# Reshaping a minibinder against a TrmB regulator

The target was a TrmB transcriptional regulator from the TACK group, possibly a single domain of it.

Target sequence: MDWEDLLIEAMKSKTRVRILKYIINAGGANISRISRELGISYTSAERNLEALSKAGILEEVKLGRVRVYKMGEGESIIKLIKCLTGRD

Starting binder sequence: NLYEEVKKEFIEKFKELKKENKISPKGVADKMEELYEKYRKRLSAKKFLSIFLSAFDENDDMMKDMEKLAQ

Every structure and outcome here was computed, and nothing was measured in a laboratory.

## Helix 3 beside target I24

The first candidate carried L49R, replacing a leucine in binder helix 3 that rested against target I24. In the prediction, L49R made the binder far less sticky toward the target. No reliable bound arrangement emerged, probably because a charged side chain suited this nonpolar contact poorly. The starting design remained the reference, the best design so far and the basis for the next candidate.

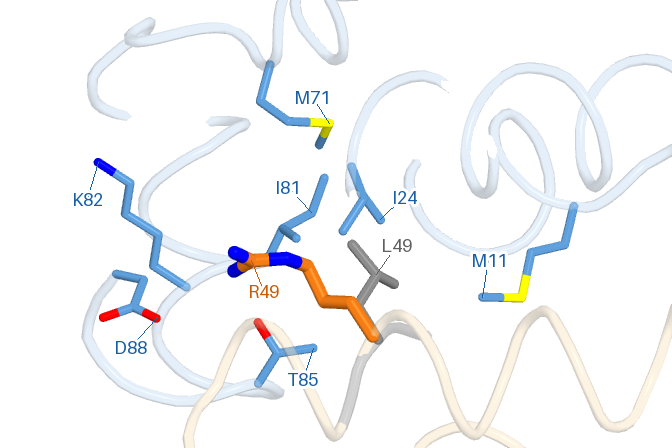
L49R is overlaid on the earlier pose near target I24, M71 and I81, with the old side chain gray, the new one orange and target residues blue. Throughout, dashed lines are the polar contacts of just the one model drawn; the text counts only contacts that most of the models share.

K46L replaced a lysine one turn earlier, which also lay against target I24. Summed up briefly, the predicted result was far better, and K46L was carried forward. The leucine only grazed target I24, M71 and I81, but helix 2 adjusted: binder P25 reached target W3, and binder E33 met target L84 and T85, while binder M32 left target L7 and M11. Removing a charge beside a nonpolar patch may have let the binder settle more favorably.

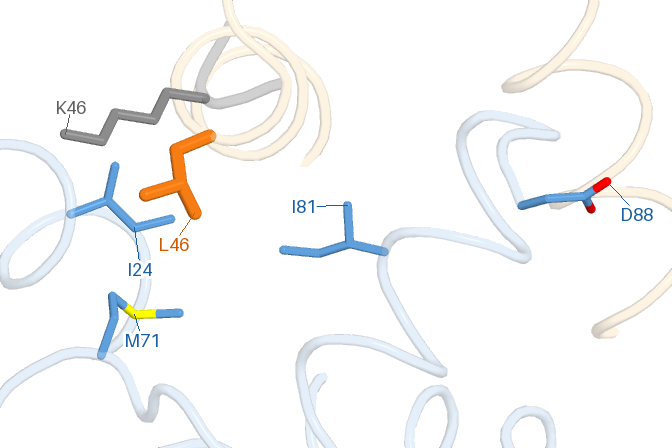
K46L is shown with target I24, M71 and I81.

## Helices 3 and 4 around target M11 and K14

The next candidate paired F52I in helix 3 with M63E in helix 4. The phenylalanine had touched target M11, and the methionine target S13, K14 and V17. The thing to know about this pair is that it greatly weakened the predicted interaction. The binder could not be placed with confidence. Lost nonpolar packing was a plausible cause, though neither substitution was tested alone.

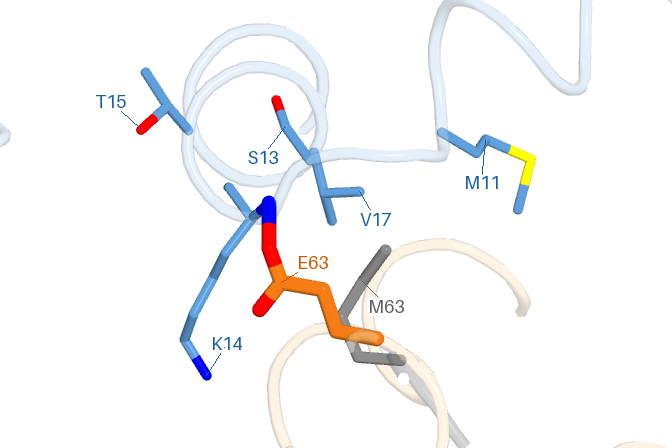
M63E is shown with target S13, K14 and V17.

A70Y enlarged a helix 4 alanine that sat against target K12. As modelled, it left the binder much less adherent than the reference. There was no trustworthy pose to inspect, but a site that accommodated a methyl group may have lacked room for an aromatic ring.

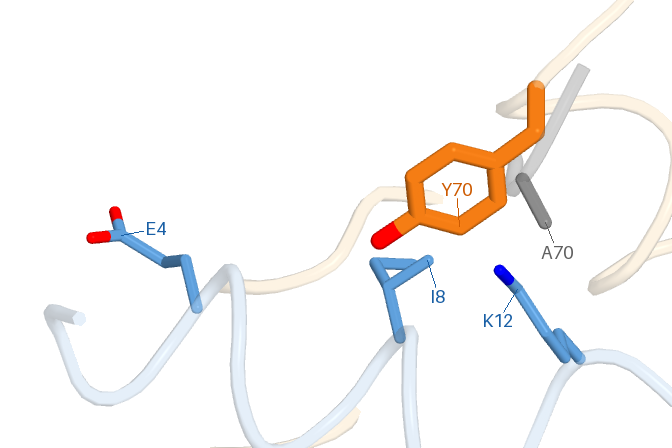
A70Y is overlaid on the earlier pose beside target E4, I8 and K12.

D57Q and D60W removed two acidic side chains. Binder D57 had formed a salt bridge with target K21, a backbone hydrogen bond to K14 and a contact with R18, while binder D60 paired with the charge of target K14. The computed verdict was much worse. The glutamine kept R18 and hydrogen-bonded to K21, and the tryptophan covered target S13 and K14, but binder M63 lost its contacts there and with target V17. Either the missing salt bridges or the displaced methionine could have been responsible.

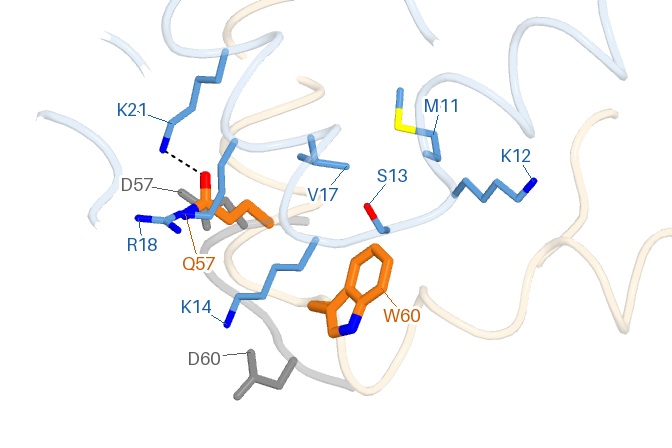
D57Q and D60W are shown with target S13, K14, R18 and K21.

## Helix 2 and its loop against the target's ends

R40W changed a binder loop arginine that lay close to another positive charge, target R87. Its main effect was to weaken the predicted interaction sharply. No dependable complex was obtained, leaving it unexplained why removing an apparent repulsion cost so much.

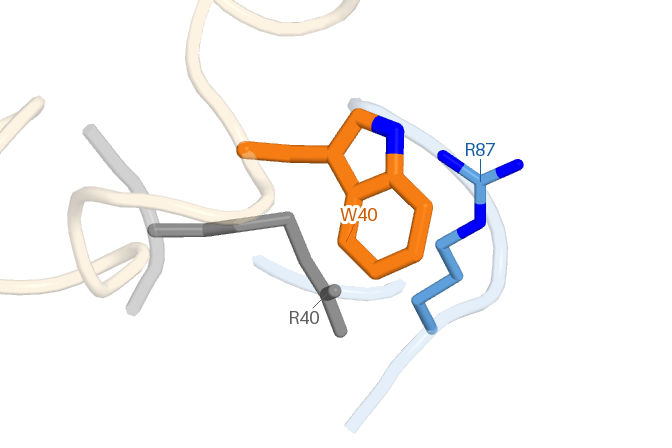
R40W is shown beside target R87.

A29G and Y36I trimmed two helix 2 residues, the alanine against target W3 and the tyrosine against target T85 and R87. Together they made the modelled binder far less sticky. The glycine scarcely reached W3, the isoleucine lay against target L84 and T85, and binder E33 lost its backbone hydrogen bond to L84. Glycine may have loosened the helix, or the tyrosine ring may have been missed.

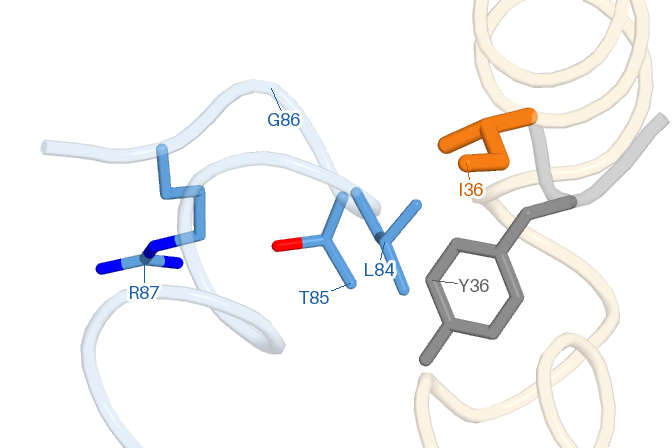
Y36I is shown with target L84, T85 and R87.

P25L came with E67Q. The helix 2 proline had nestled among target W3, E4 and I8, and the helix 4 glutamate had touched target S13. In short, the prediction was far worse. The binder's placement became uncertain, perhaps because leucine could not reproduce the compact proline ring, although E67Q may have contributed.

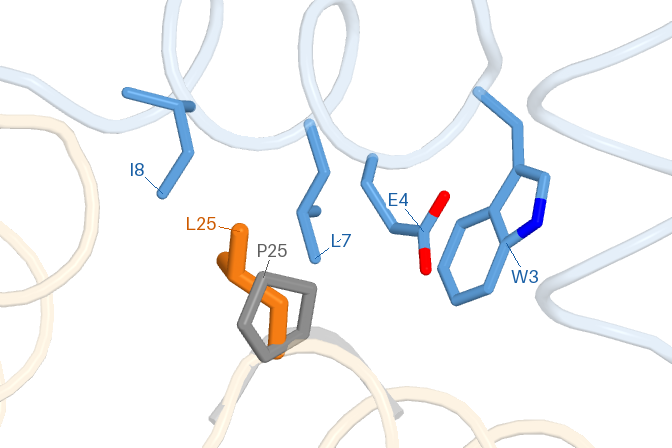
P25L is overlaid on the earlier pose near target W3, E4 and I8.

R40V put a small, branched side chain in place of the loop arginine near target R87. What mattered was that predicted binding fell steeply. The valine made no lasting target contact, binder P25 left target W3, and binder E33 lost its backbone bond to target L84. Since large and small nonpolar replacements both fared badly, the arginine may have supported the local geometry despite its charge.

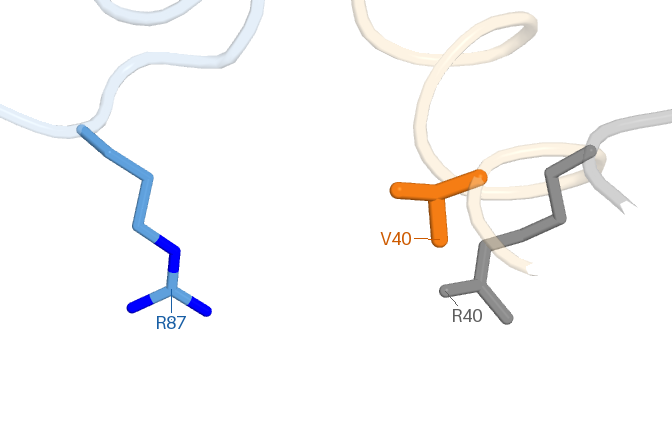
R40V is shown beside target R87.

## Contacts with target K21 and I8

S54E and L69K introduced two charges. The helix 3 serine had only brushed target K21, whereas the helix 4 leucine leaned on target I8. This candidate was predicted to cling much less well, and it yielded no convincing pose. Glutamate near a lysine looked reasonable, so a charge beside nonpolar I8 was the likelier problem, but the two effects were not separated.

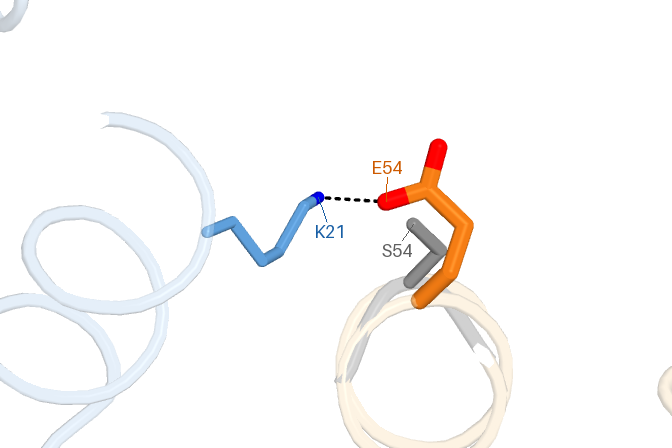
S54E is shown beside target K21.

## The patch around target C83 to G86

E33R reversed a charge in helix 2, where the glutamate touched target T85 and G86 and shared a backbone hydrogen bond with L84. In a word, the predicted outcome was better, and E33R joined K46L in the reference. The arginine kept the T85 and G86 contacts and hydrogen-bonded to the backbone of target C83. A target helix ends here, and its exposed carbonyl oxygens probably suited a positive hydrogen-bond donor better than an acid.

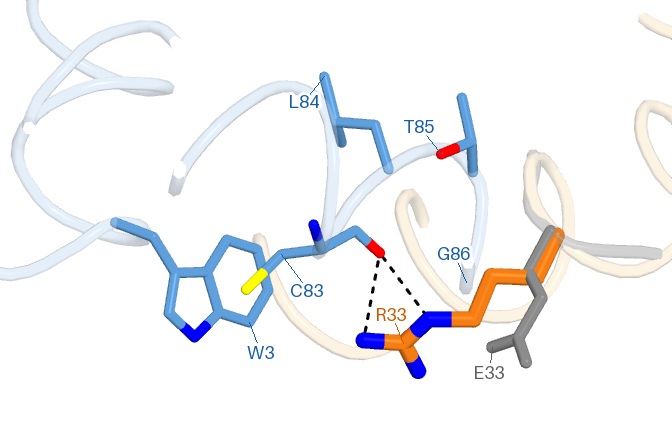
E33R is shown with target C83, L84, T85 and G86.

F48Y was combined with E67S. The helix 3 phenylalanine had no consistent target contact, and the helix 4 glutamate now only skimmed target K12, S13 and K14. The key point is that the pair strengthened the predicted interaction, so both entered the reference. The tyrosine lightly touched target L84 and T85, and the serine target M11 and K12. Binder R33 gained packing against target C83 and a backbone bond with L84, while binder L49 reached target I81. The benefit may therefore have been indirect, and neither substitution could be credited alone.

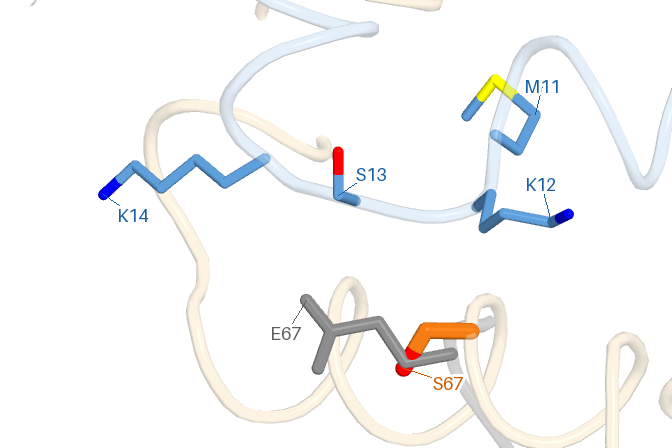
E67S is shown with target M11, K12, S13 and K14.

R33W and A45Y added two aromatic side chains. The arginine had engaged target C83 through G86, while the helix 3 alanine just reached target I81 and T85. The pair rendered the binder far less sticky in the prediction. The tyrosine settled against I81, but the tryptophan made only glancing contacts and lacked the arginine's hydrogen bonds. That loss may have outweighed the added packing, or the tyrosine may have crowded binder L49, which left I81.

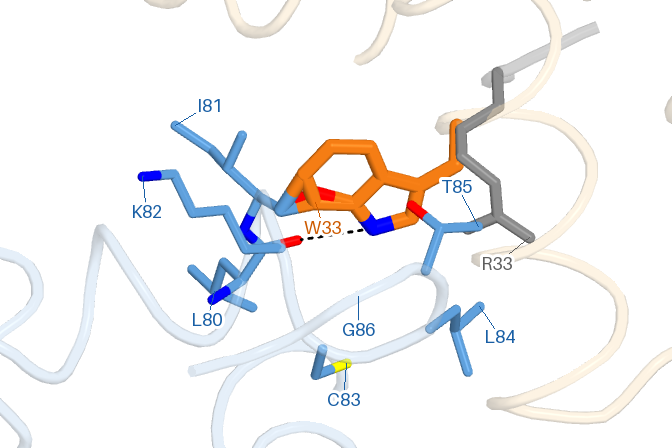
R33W is shown with target C83, L84, T85 and G86.

## Along the target from W3 to K21

P25E was paired with D57Q. The proline had contacted target W3, E4 and I8, and the aspartate target K14, R18 and K21. Put simply, the computed result was much worse. The glutamate lost W3 and I8 and sat against the similarly charged E4, while the glutamine made a hydrogen bond to K21 in place of a salt bridge. Both changes plausibly worsened the charge match.

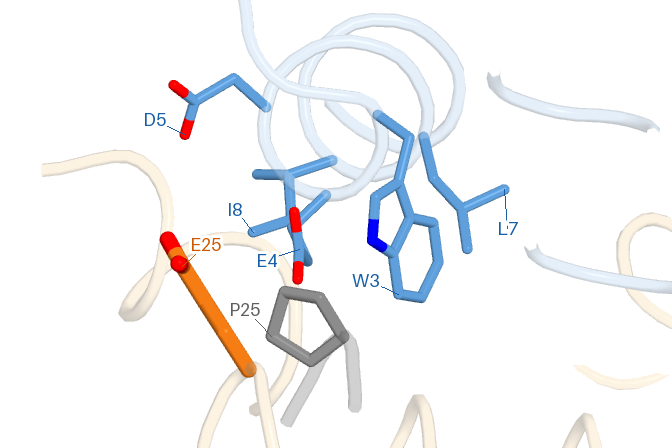
P25E is shown with target W3, E4 and I8.

P25K changed only that proline, with its contacts to target W3, E4 and I8. The central finding was a greatly weakened predicted interaction. The lysine kept I8 and formed a salt bridge with target D5, but gave up W3 and E4, and binder R33 lost its backbone bond to target L84. In line with the other substitutions here, proline's shape seemed to matter more than an added charge pair.

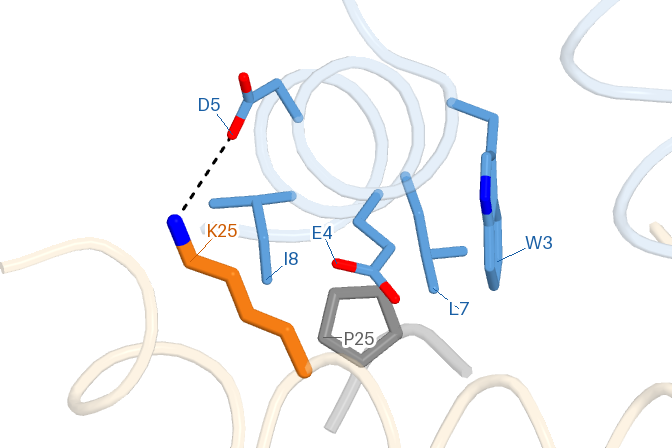
P25K is shown with target W3, E4, D5 and I8.

D57E lengthened the helix 3 acid that faced target K14, R18 and K21. It left the modelled binder about as sticky as before and was not retained. The glutamate formed salt bridges with both R18 and K21 but lacked the backbone bond to K14. These flexible, basic side chains apparently accommodated an acid of either length.

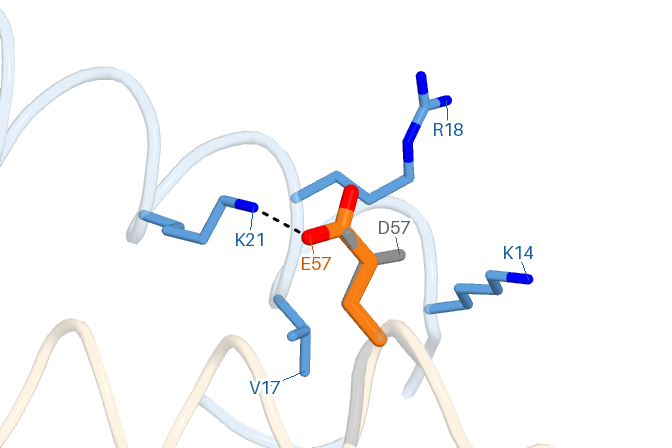
D57E is shown with target K14, R18 and K21.

F56Y and L69W enlarged a helix 3 phenylalanine on target M11 and a helix 4 leucine on target I8. The prediction, in brief, was far worse. The tyrosine kept M11, hydrogen-bonded to its backbone and reached target V17, while the tryptophan shifted to target L7. Binder P25, R33 and L49 each lost packing, suggesting that the extra bulk disturbed the wider fit.

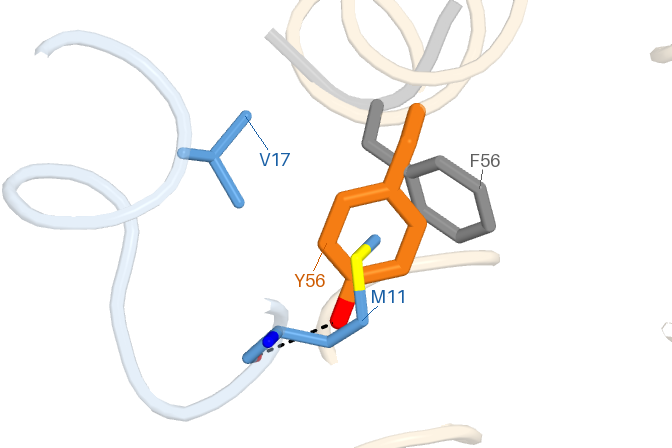
F56Y is shown with target M11 and V17.

F56L and D57E changed the phenylalanine on target M11 and the adjacent aspartate facing target K14, R18 and K21. The upshot was that the predicted interaction stayed essentially unchanged, and the reference stood. The leucine touched target M11 and V17, while the glutamate bridged R18 and K21 and kept the backbone bond to K14. An aromatic ring thus seemed dispensable at position 56, at least alongside D57E.

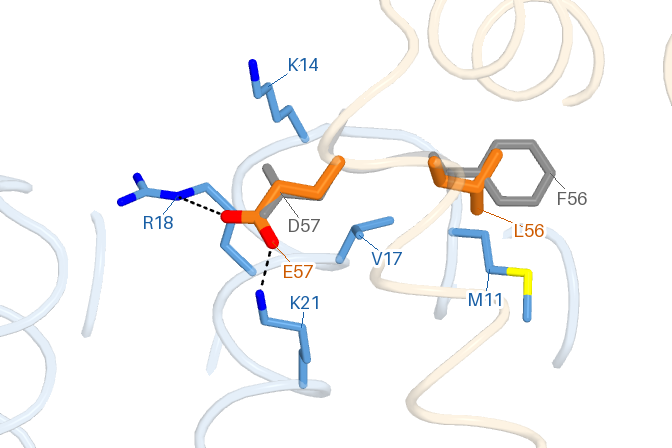
F56L and D57E are shown with target M11, K14, V17, R18 and K21.

## The whole interface

The best design carried E33R, K46L, F48Y and E67S. It was predicted to bind far better than the starting design, with a confidently modelled interface.

Final binder sequence: NLYEEVKKEFIEKFKELKKENKISPKGVADKMRELYEKYRKRLSALKYLSIFLSAFDENDDMMKDMSKLAQ

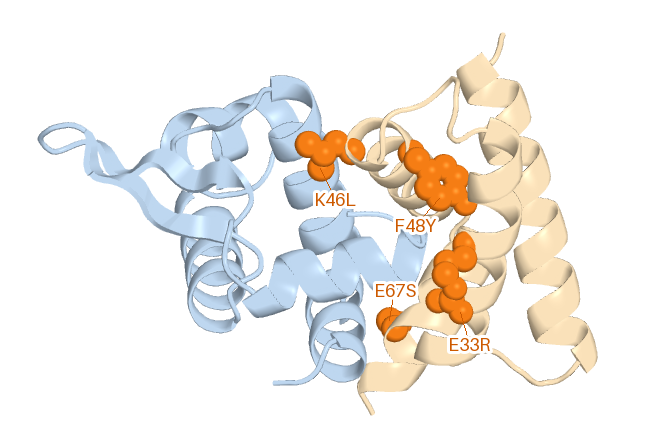
The final complex is shown with the target pale blue, the binder pale orange and the side chains that differ from the start as orange spheres.

The predictions favored a nonpolar center: binder F52, L53, F56 and M66 around target M11, binder M63 against target V17, binder L69 on target I8, and leucines at binder positions 46 and 49 toward target I81. Compact residues were preferred at the edges, with proline at binder position 25 and alanine at 70.

Among polar positions, they favored arginine at 33 to meet the target's backbone, either acid at 57 facing target K21, and keeping binder R40 despite its positive neighbor. Support for binder D60, Y48 and S67 came only from paired substitutions. The predictions argued against positive charge at 46 or 49, bulk at 70, nonpolar residues at 40 and replacing P25, and more tentatively against giving up the salt bridges to target K14 and K21.